User: Which surface of this glutaredoxin domain-containing protein does the nanobody cover?

Target: MKKVTVYSQPDCPPCTVVKAFLQEYKVEYEEKDIKKDKRARDELINKYQSYSTPTVVIGEEIVTGFDLEKLRKLLNL

Starting nanobody: EVQLVESGGRLVRTGGSLRLSCAASGYTSSNYFDGWFRQAPGKEREVVAAITSSESFTWYADSVKGRFTISRDNAKNTVYLQMNSLKPEDTAVYYCARWQRETIPGRKTMILYYWGQGTQVTVSS

Predicted structure:
């Protein structure tokens, strides 16, 4: 089972959709709020070179922005 | 700047139907998404449905599948939520939102998003 991490922030419509999608398929994930957690924000920018939420990390794969079809494929759903 | 204005919320009886509209104005890119969200008193805002600008993809929360339909009229730049078989638990303020990907110089990708003001839907038993 691959580790799934969602980088999110408050009042983010696509973040809400991604989390609902993962919950619907019962995919366990860790949520990191980049507004509340500066380490999460630095990690998003420096490690994953992403400036947007949602960003979903699935093992070594990264889905930046909002792409439910790519998420479905990477998670075999 | 995009502005979103919801309309159509009202009181309806259990089992009834209602259509919400979200009129968008202002500039957007050619590739964007719209969604309907709702917030009942004392609860967090939840997603109801989402749609791509091309209508090639739709998504619905399990709680509304088979009862609600999201659609759009691109000529009017308007997004709709057709709600059928309404239940008291559908009572909430319904919000539309639009989001889009933008490439900003010096950065790879940004998500810009906008919320409407909300429209109240009340379903009586």
């Amino acid at each position: 089972m691959k580790k799934v991490t969602v980088y999110s922030q408050p009042d983010c419509p696509p973040c809400t959709v991604v989390k609902a999608f993962l919950q619907e398929y019962k995919v366990e994930y860790e949520e990191k709020d980049i507004k509340k957690d500066k380490r999460a924000r630095d990690e998003l920018i420096n490690k994953y070179q992403s400036y947007s939420t949602p960003t979903v990390v699935i093992g070594e794969e990264i889905v930046t922005g909002f792409d439910l079809e790519k998420l479905r494929k990477l998670l075999n759903l | 700047e995009v502005q979103l204005v919801e309309s159509g919320g009202r009181l309806v009886r259990t089992g009834g139907s209602l259509r919400l509209s979200c009129a968008a104005s202002g500039y957007t890119s050619s590739n964007y998404f719209d969604g309907w969200f709702r917030q009942a008193p004392g609860k967090e805002r939840e997603v109801v449905a989402a749609i791509t600008s091309s209508e090639s993809f739709t998504w619905y929360a399990d709680s509304v599948k088979g009862r609600f339909t999201i659609s759009r009229d691109n000529a009017k730049n308007t997004v709709y939520l057709q709600m059928n078989s309404l239940k008291p638990e559908d009572t909430a303020v319904y919000y539309c939102a639009r989001w889009q990907r933008e490439t900003i110089p010096g950065r790879k990708t940004m998500i810009l998003y906008y919320w409407g003001q909300g429209t109240q839907v009340t379903v009586s038993s």

Reply: It covers a helical face that includes target P13, P14, V17 and E24, along with nearby loops around D11, S52 and F66. Numbering runs sequentially along each chain, with no antibody scheme. All structures and outcomes here come from computational prediction, and none from laboratory measurement. Each candidate is compared with the baseline, the best design so far.

User: What does Y113->I in the binder's CDR3 do?

Reply: This candidate is predicted to bind far worse. Binder Y113 rests against target D11, C12 and P13. With isoleucine there is no reliable pose, so the new contacts are unknown.

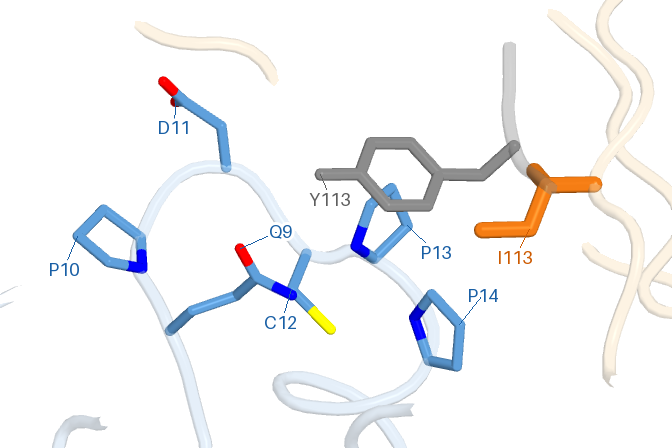
Y113->I beside target Q9 through P14, with the old side chain gray, the new one orange and target residues blue. Dashes in these pictures mark polar contacts in a single prediction; a bond that most other predictions lack is treated as absent in the text.

User: And F57->I, in CDR2?

Reply: Predicted binding is about unchanged, so the baseline stays. Binder F57 touches target L68, whereas isoleucine has no lasting partner. Binder W59 and D62 also lose packing against target F21 and E24, respectively, apparently at little cost.

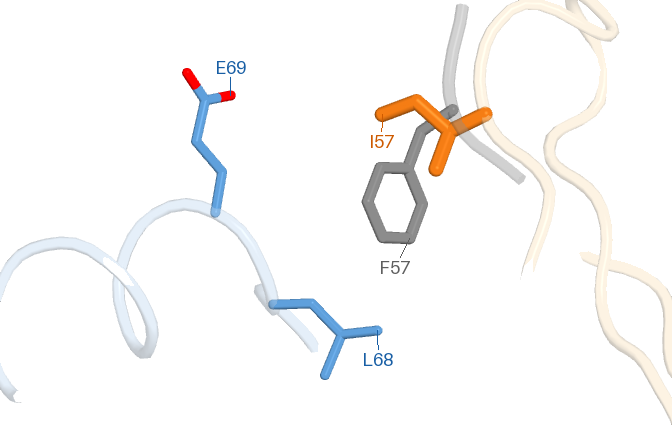
F57->I near target L68 and E69.

User: How does Y113->A fare?

Reply: The swap is expected to hurt. Alanine keeps none of the ring's contacts with target D11, C12 and P13, probably because a methyl group cannot reach. Farther away, target E24 loses its hydrogen bond to binder W59 and its salt bridge to binder K65.

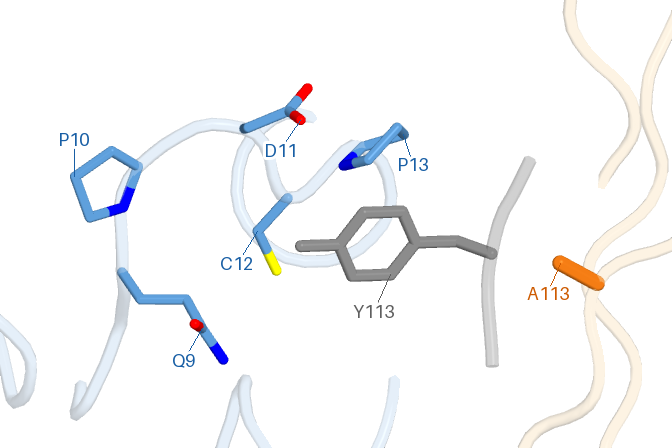
Y113->A with target Q9 through P13.

User: What about Y113->T?

Reply: It is predicted to bind much worse. Of the tyrosine's partners, threonine retains only target P13. Target V17 trades binder F37 and V47 for A50, and target F21 trades binder W59 for F57. This suggests that the ring also influences how the framework meets the helix.

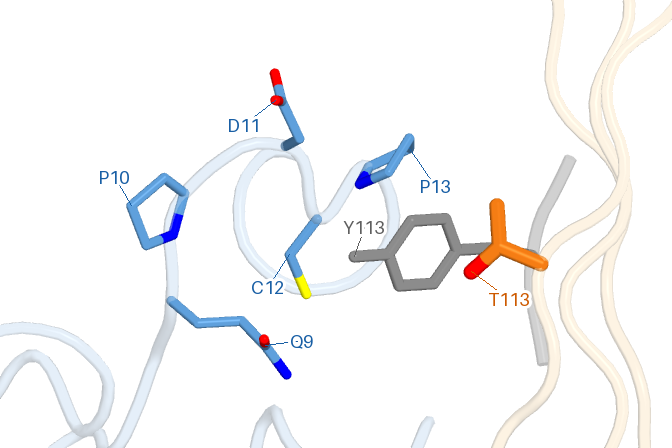
Y113->T next to target Q9 through P13.

User: What happens with A97->I, at the base of CDR3?

Reply: This is expected to hurt badly. Binder A97 sits against target P13, and the isoleucine candidate cannot be placed with confidence. A branched side chain may need more room than the proline leaves.

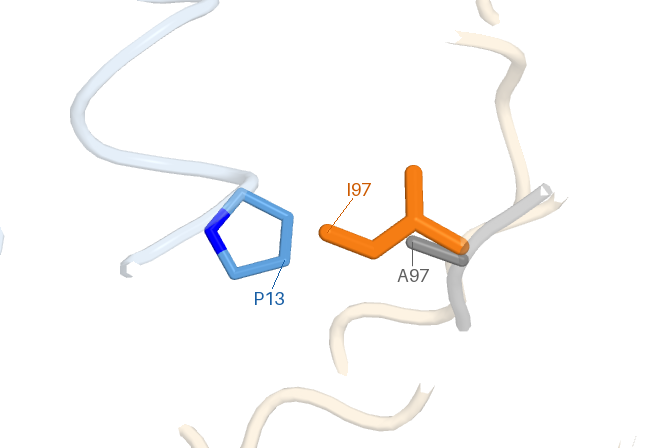
A97->I near target P13, with the candidate overlaid on the earlier pose.

User: And Y113->D?

Reply: The candidate is predicted to bind far worse. Aspartate gives up the packing on target D11, C12 and P13, and the binder shifts: its F37 and V47 leave target V17, while its F33 moves onto it. Besides removing the ring, the swap puts a negative charge near target D11, which may repel it.

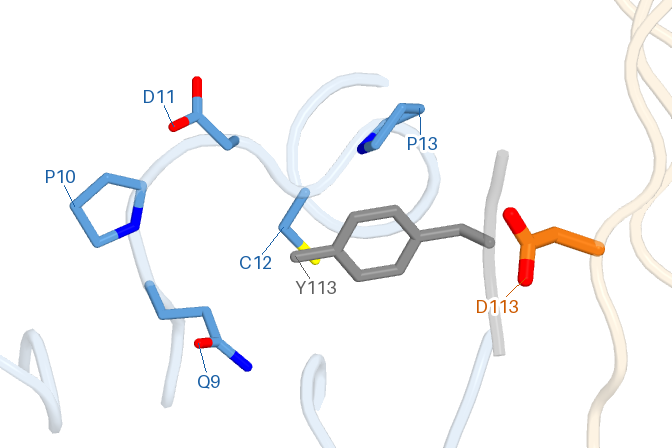
Y113->D alongside target Q9 through P13.

User: What does W99->T in CDR3 do?

Reply: It is expected to hurt. Binder W99 spans target P13, P14, V17 and F66, while threonine reaches only P14. Binder F33 picks up both prolines and binder T52 meets target F66, but these seem a poor substitute for one broad ring system. Binder W115 also loses its hydrogen bond to the target D11 backbone.

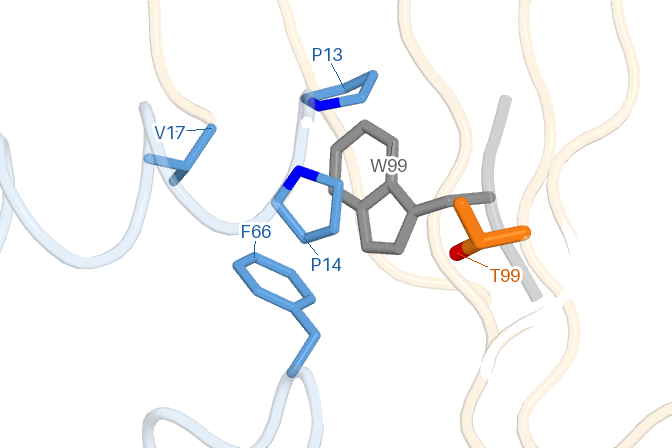
W99->T among target P13, P14, V17 and F66.

User: How about A97->F?

Reply: Much worse binding is predicted. Where alanine fits against target P13, phenylalanine yields no dependable pose. Together with the isoleucine result, this suggests a space too tight for bulky side chains.

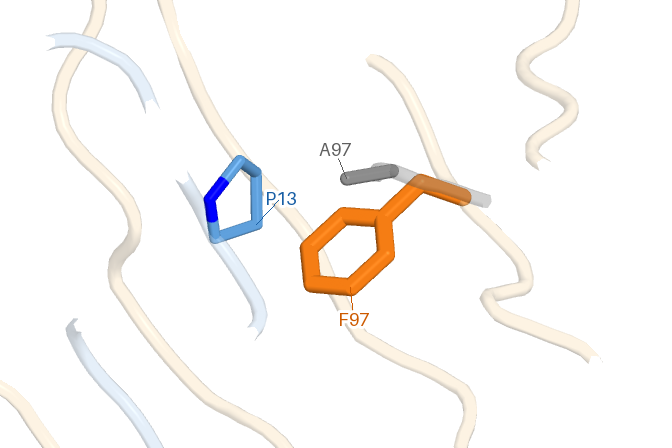
A97->F beside target P13.

User: What about R107->G + Y113->F, both in CDR3?

Reply: The pair is expected to help, and it becomes the baseline. Binder R107 only grazes target Y51, and glycine has no stable contact. Binder F113 keeps target C12 and P13, drops D11, and adds Q9 and P14. Binder W59 gains target V17 but loses F21 and its hydrogen bond to E24. A ring without the hydroxyl may settle better against the prolines, though neither swap can be credited separately.

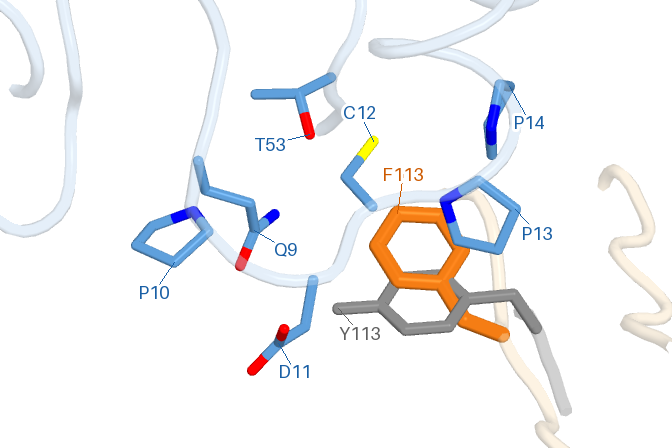
Y113->F with target Q9 through P14 and T53.

User: And F33->L + M110->K, in CDR1 and CDR3?

Reply: This candidate is predicted to bind worse. Leucine keeps binder F33's contact with target F66 and adds P14 and V17, while lysine loses methionine's faint touch on target Y51 and S52. The pose moves, taking binder F37 off target P13, T16 and V17. The local gains may not repay that loss, and either swap could be responsible.

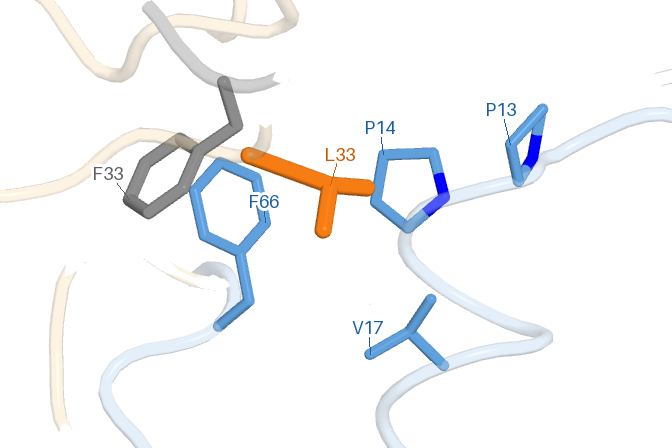
F33->L near target P13, P14, V17 and F66.

User: What does F113->D do?

Reply: It is expected to hurt greatly. The ring's packing on target Q9, C12, P13 and P14 disappears, and aspartate finds no steady partner. In the shifted pose, binder F37 leaves target T16 and V17, and binder E44 approaches the like-charged target D11. A short, charged group again seems ill suited to this patch.

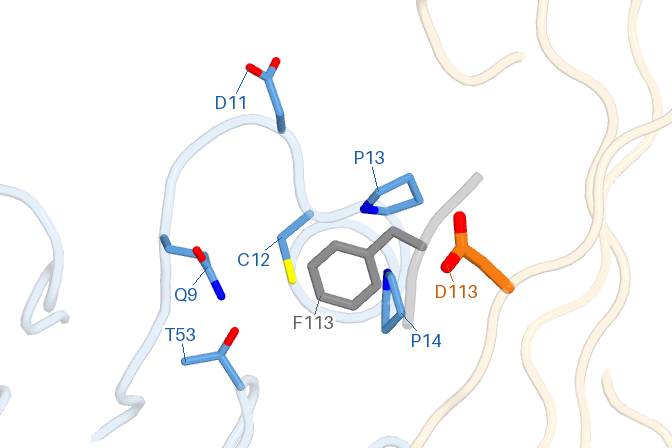
F113->D with target Q9, D11 through P14, and T53.

User: How does W99->I compare?

Reply: It is predicted to bind far worse. Tryptophan covers target P13, P14, V17 and F66, whereas isoleucine gives no trustworthy pose to inspect. Being hydrophobic is apparently not enough here.

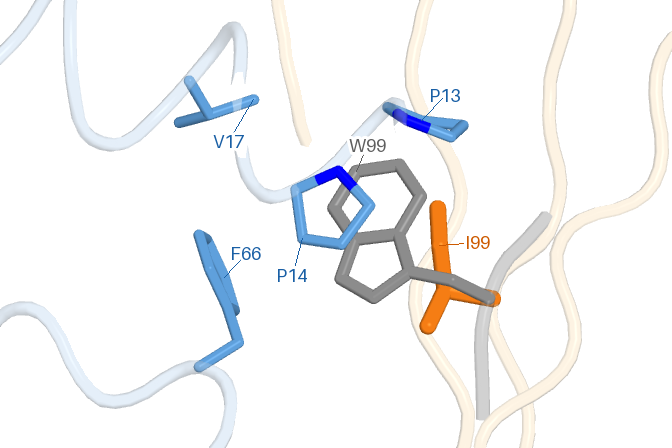
W99->I overlaid on the earlier pose, near target P13, P14, V17 and F66.

User: And W99->S + T109->D, both in CDR3?

Reply: Together they are expected to hurt severely. Serine holds only target P14 from the tryptophan's patch, and binder F37 and W59 both lose target V17. Binder position 109 skims target Y51 and S52 before and after. The other swaps at 99 make the missing tryptophan the likelier cause, although this candidate does not isolate it.

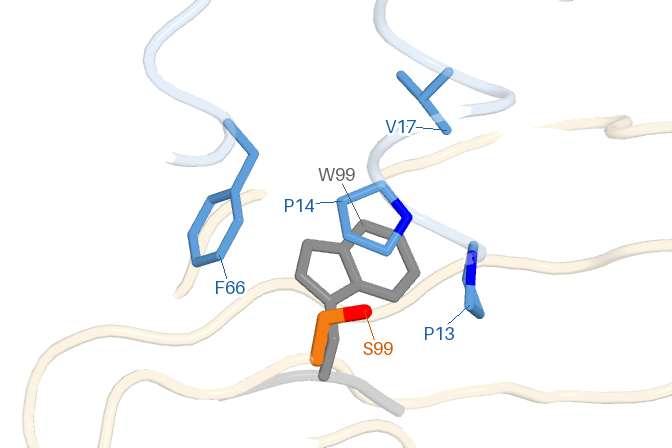
W99->S among target P13, P14, V17 and F66.

User: What about K108->R in CDR3?

Reply: It is expected to make little difference, and is not kept. Both side chains are long and positively charged, and both lie against target Y51.

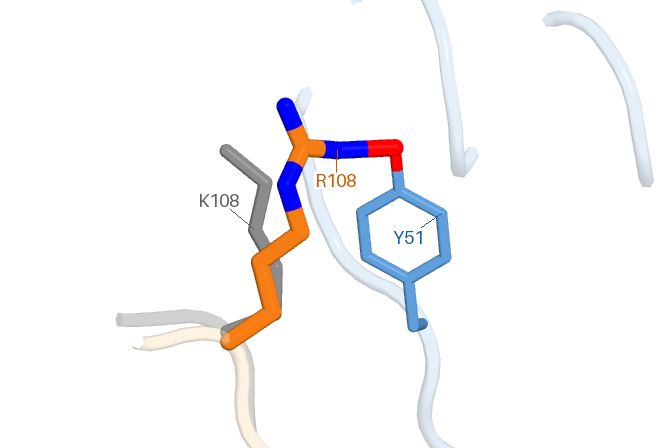
K108->R beside target Y51.

User: What happens with I111->D in CDR3?

Reply: This candidate is predicted to bind better and takes over as the baseline. Isoleucine lies against target S52 and G65. Aspartate gives up G65 but stays against S52, forming hydrogen bonds to it and to the target T53 backbone. This loop offers hydrogen bond donors, which a carboxylate can use and a hydrocarbon cannot, and that plausibly explains the gain.

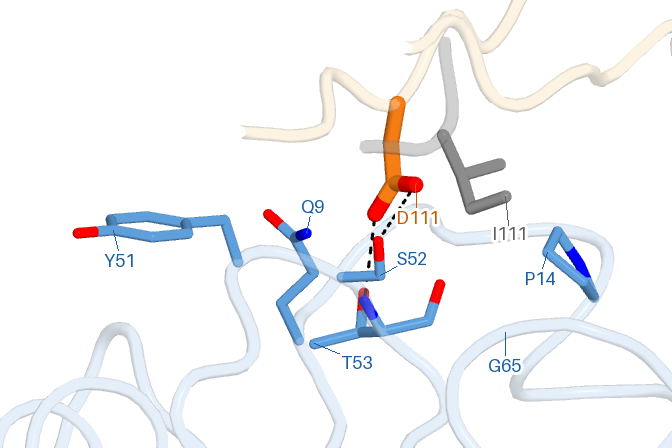
I111->D with target Q9, P14, Y51, S52, T53 and G65.

User: And R101->Q + F113->D, in the same binder loop?

Reply: Far worse binding is predicted. Glutamine preserves arginine's hydrogen bond to the target T64 backbone and adds contact with target F66. Aspartate loses all of the ring's contacts, and the binder shifts, with its F37 and V47 leaving target V17. F113->D alone behaves similarly on the previous baseline, so it probably dominates, and the effect of R101->Q stays unknown.

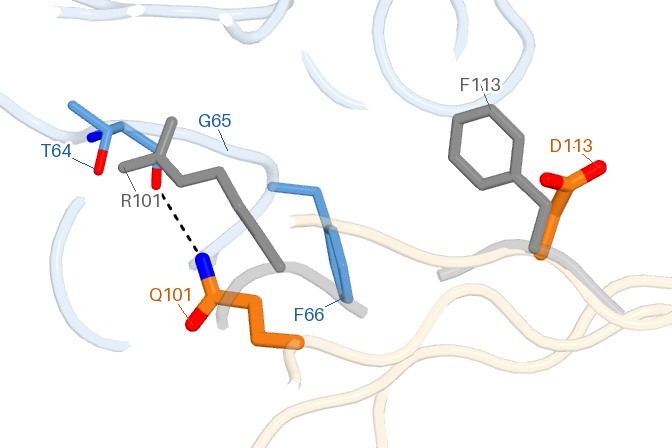
R101->Q + F113->D with target T64, G65 and F66, the old binder overlaid on the new pose.

User: How does F33->V fare?

Reply: The swap is expected to hurt a great deal. Valine touches target F66, as phenylalanine does, but other contacts go: binder F37 loses target V17, binder W99 loses target P13, and binder D62 loses packing on target E24. The ring may help to position its neighbours.

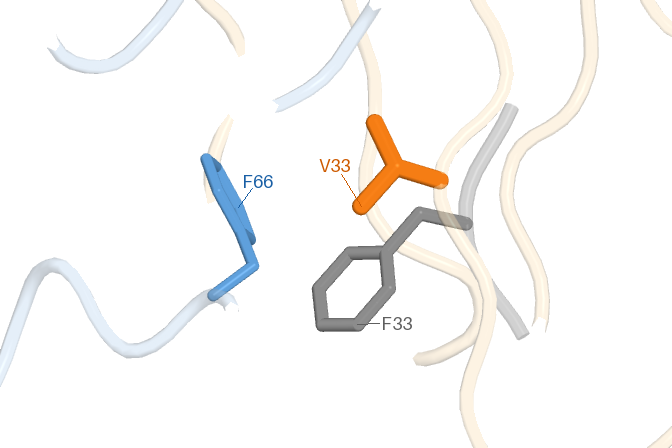
F33->V next to target F66.

User: What about F57->V?

Reply: It is expected to help, and joins the baseline. Binder F57's contact with target L68 goes, valine makes no consistent replacement, and binder V47 loses target T16. The contacts do not explain the gain, nor why isoleucine here is neutral on the starting design.

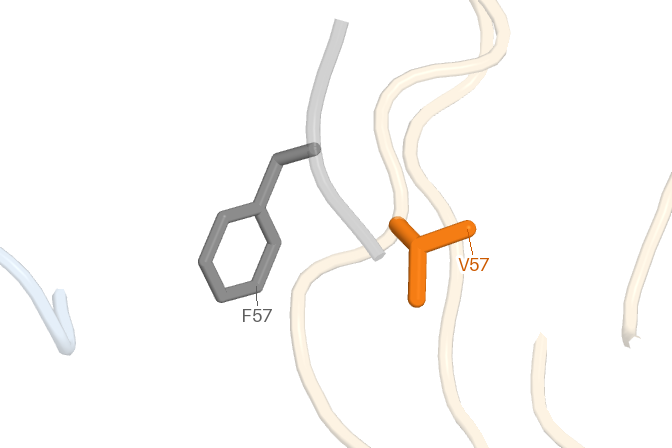
F57->V with the old binder overlaid on the new pose and no target residue near enough to draw.

User: And K108->R on this baseline?

Reply: Predicted binding stays about level, so lysine remains. Arginine still lies against target Y51 but lacks lysine's hydrogen bond to it, and binder T109 loses its hydrogen bond to target S52. Neither bond appears decisive.

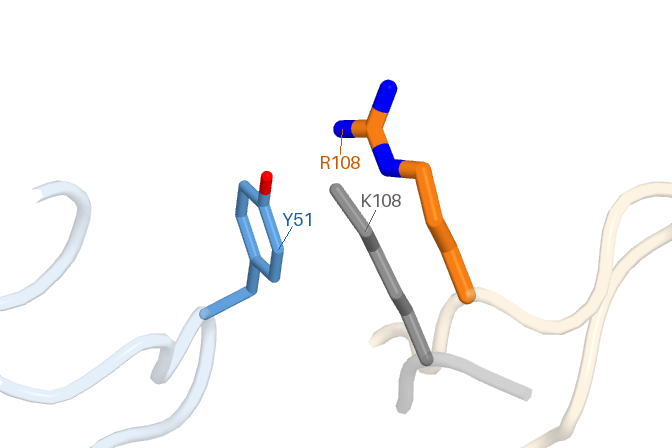
K108->R near target Y51.

User: Which design comes out best overall?

Reply: The one carrying F57->V + R107->G + I111->D + Y113->F. It is predicted to bind far better than the start, with a confidently modelled interface.

Its sequence: EVQLVESGGRLVRTGGSLRLSCAASGYTSSNYFDGWFRQAPGKEREVVAAITSSESVTWYADSVKGRFTISRDNAKNTVYLQMNSLKPEDTAVYYCARWQRETIPGGKTMDLFYWGQGTQVTVSS

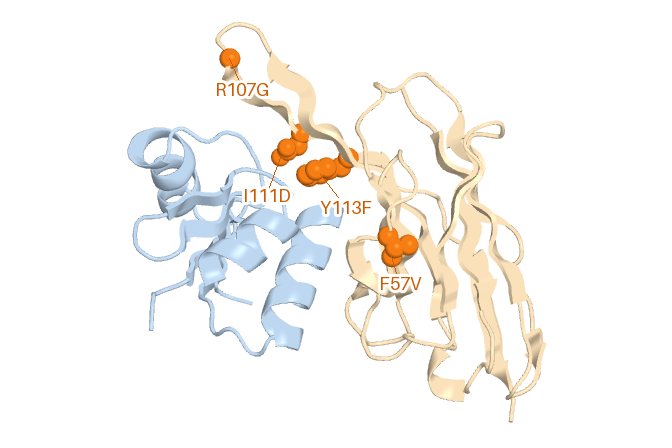
The whole complex, with the target pale blue, the binder pale orange and side chains that differ from the start as orange spheres.

User: What does this target want from a binder?

Reply: The predictions favor aromatic cover over the patch around target P13, P14, V17 and F66. On the binder, that means tryptophan at 99, a ring at 113 (phenylalanine in the best design) and phenylalanine at 33, with a small alanine at 97 against target P13. Binder F37, V47, W59 and W115 extend the modelled interface, though no swap tests them.

Beside target S52 and T53, the predictions favor a hydrogen bond acceptor, aspartate, at binder 111. Binder 108 takes lysine or arginine about equally, 57 needs no ring and does well as valine, and 107 can be glycine, at least alongside F113.

They argue against bulk at binder 97 and against smaller, nonaromatic side chains at 33, 99 or 113, even hydrophobic ones. Charge depends on its surroundings: aspartate is expected to help at 111, where it has hydrogen bond partners, and to hurt badly at 113, where it replaces a ring lying against the target's prolines.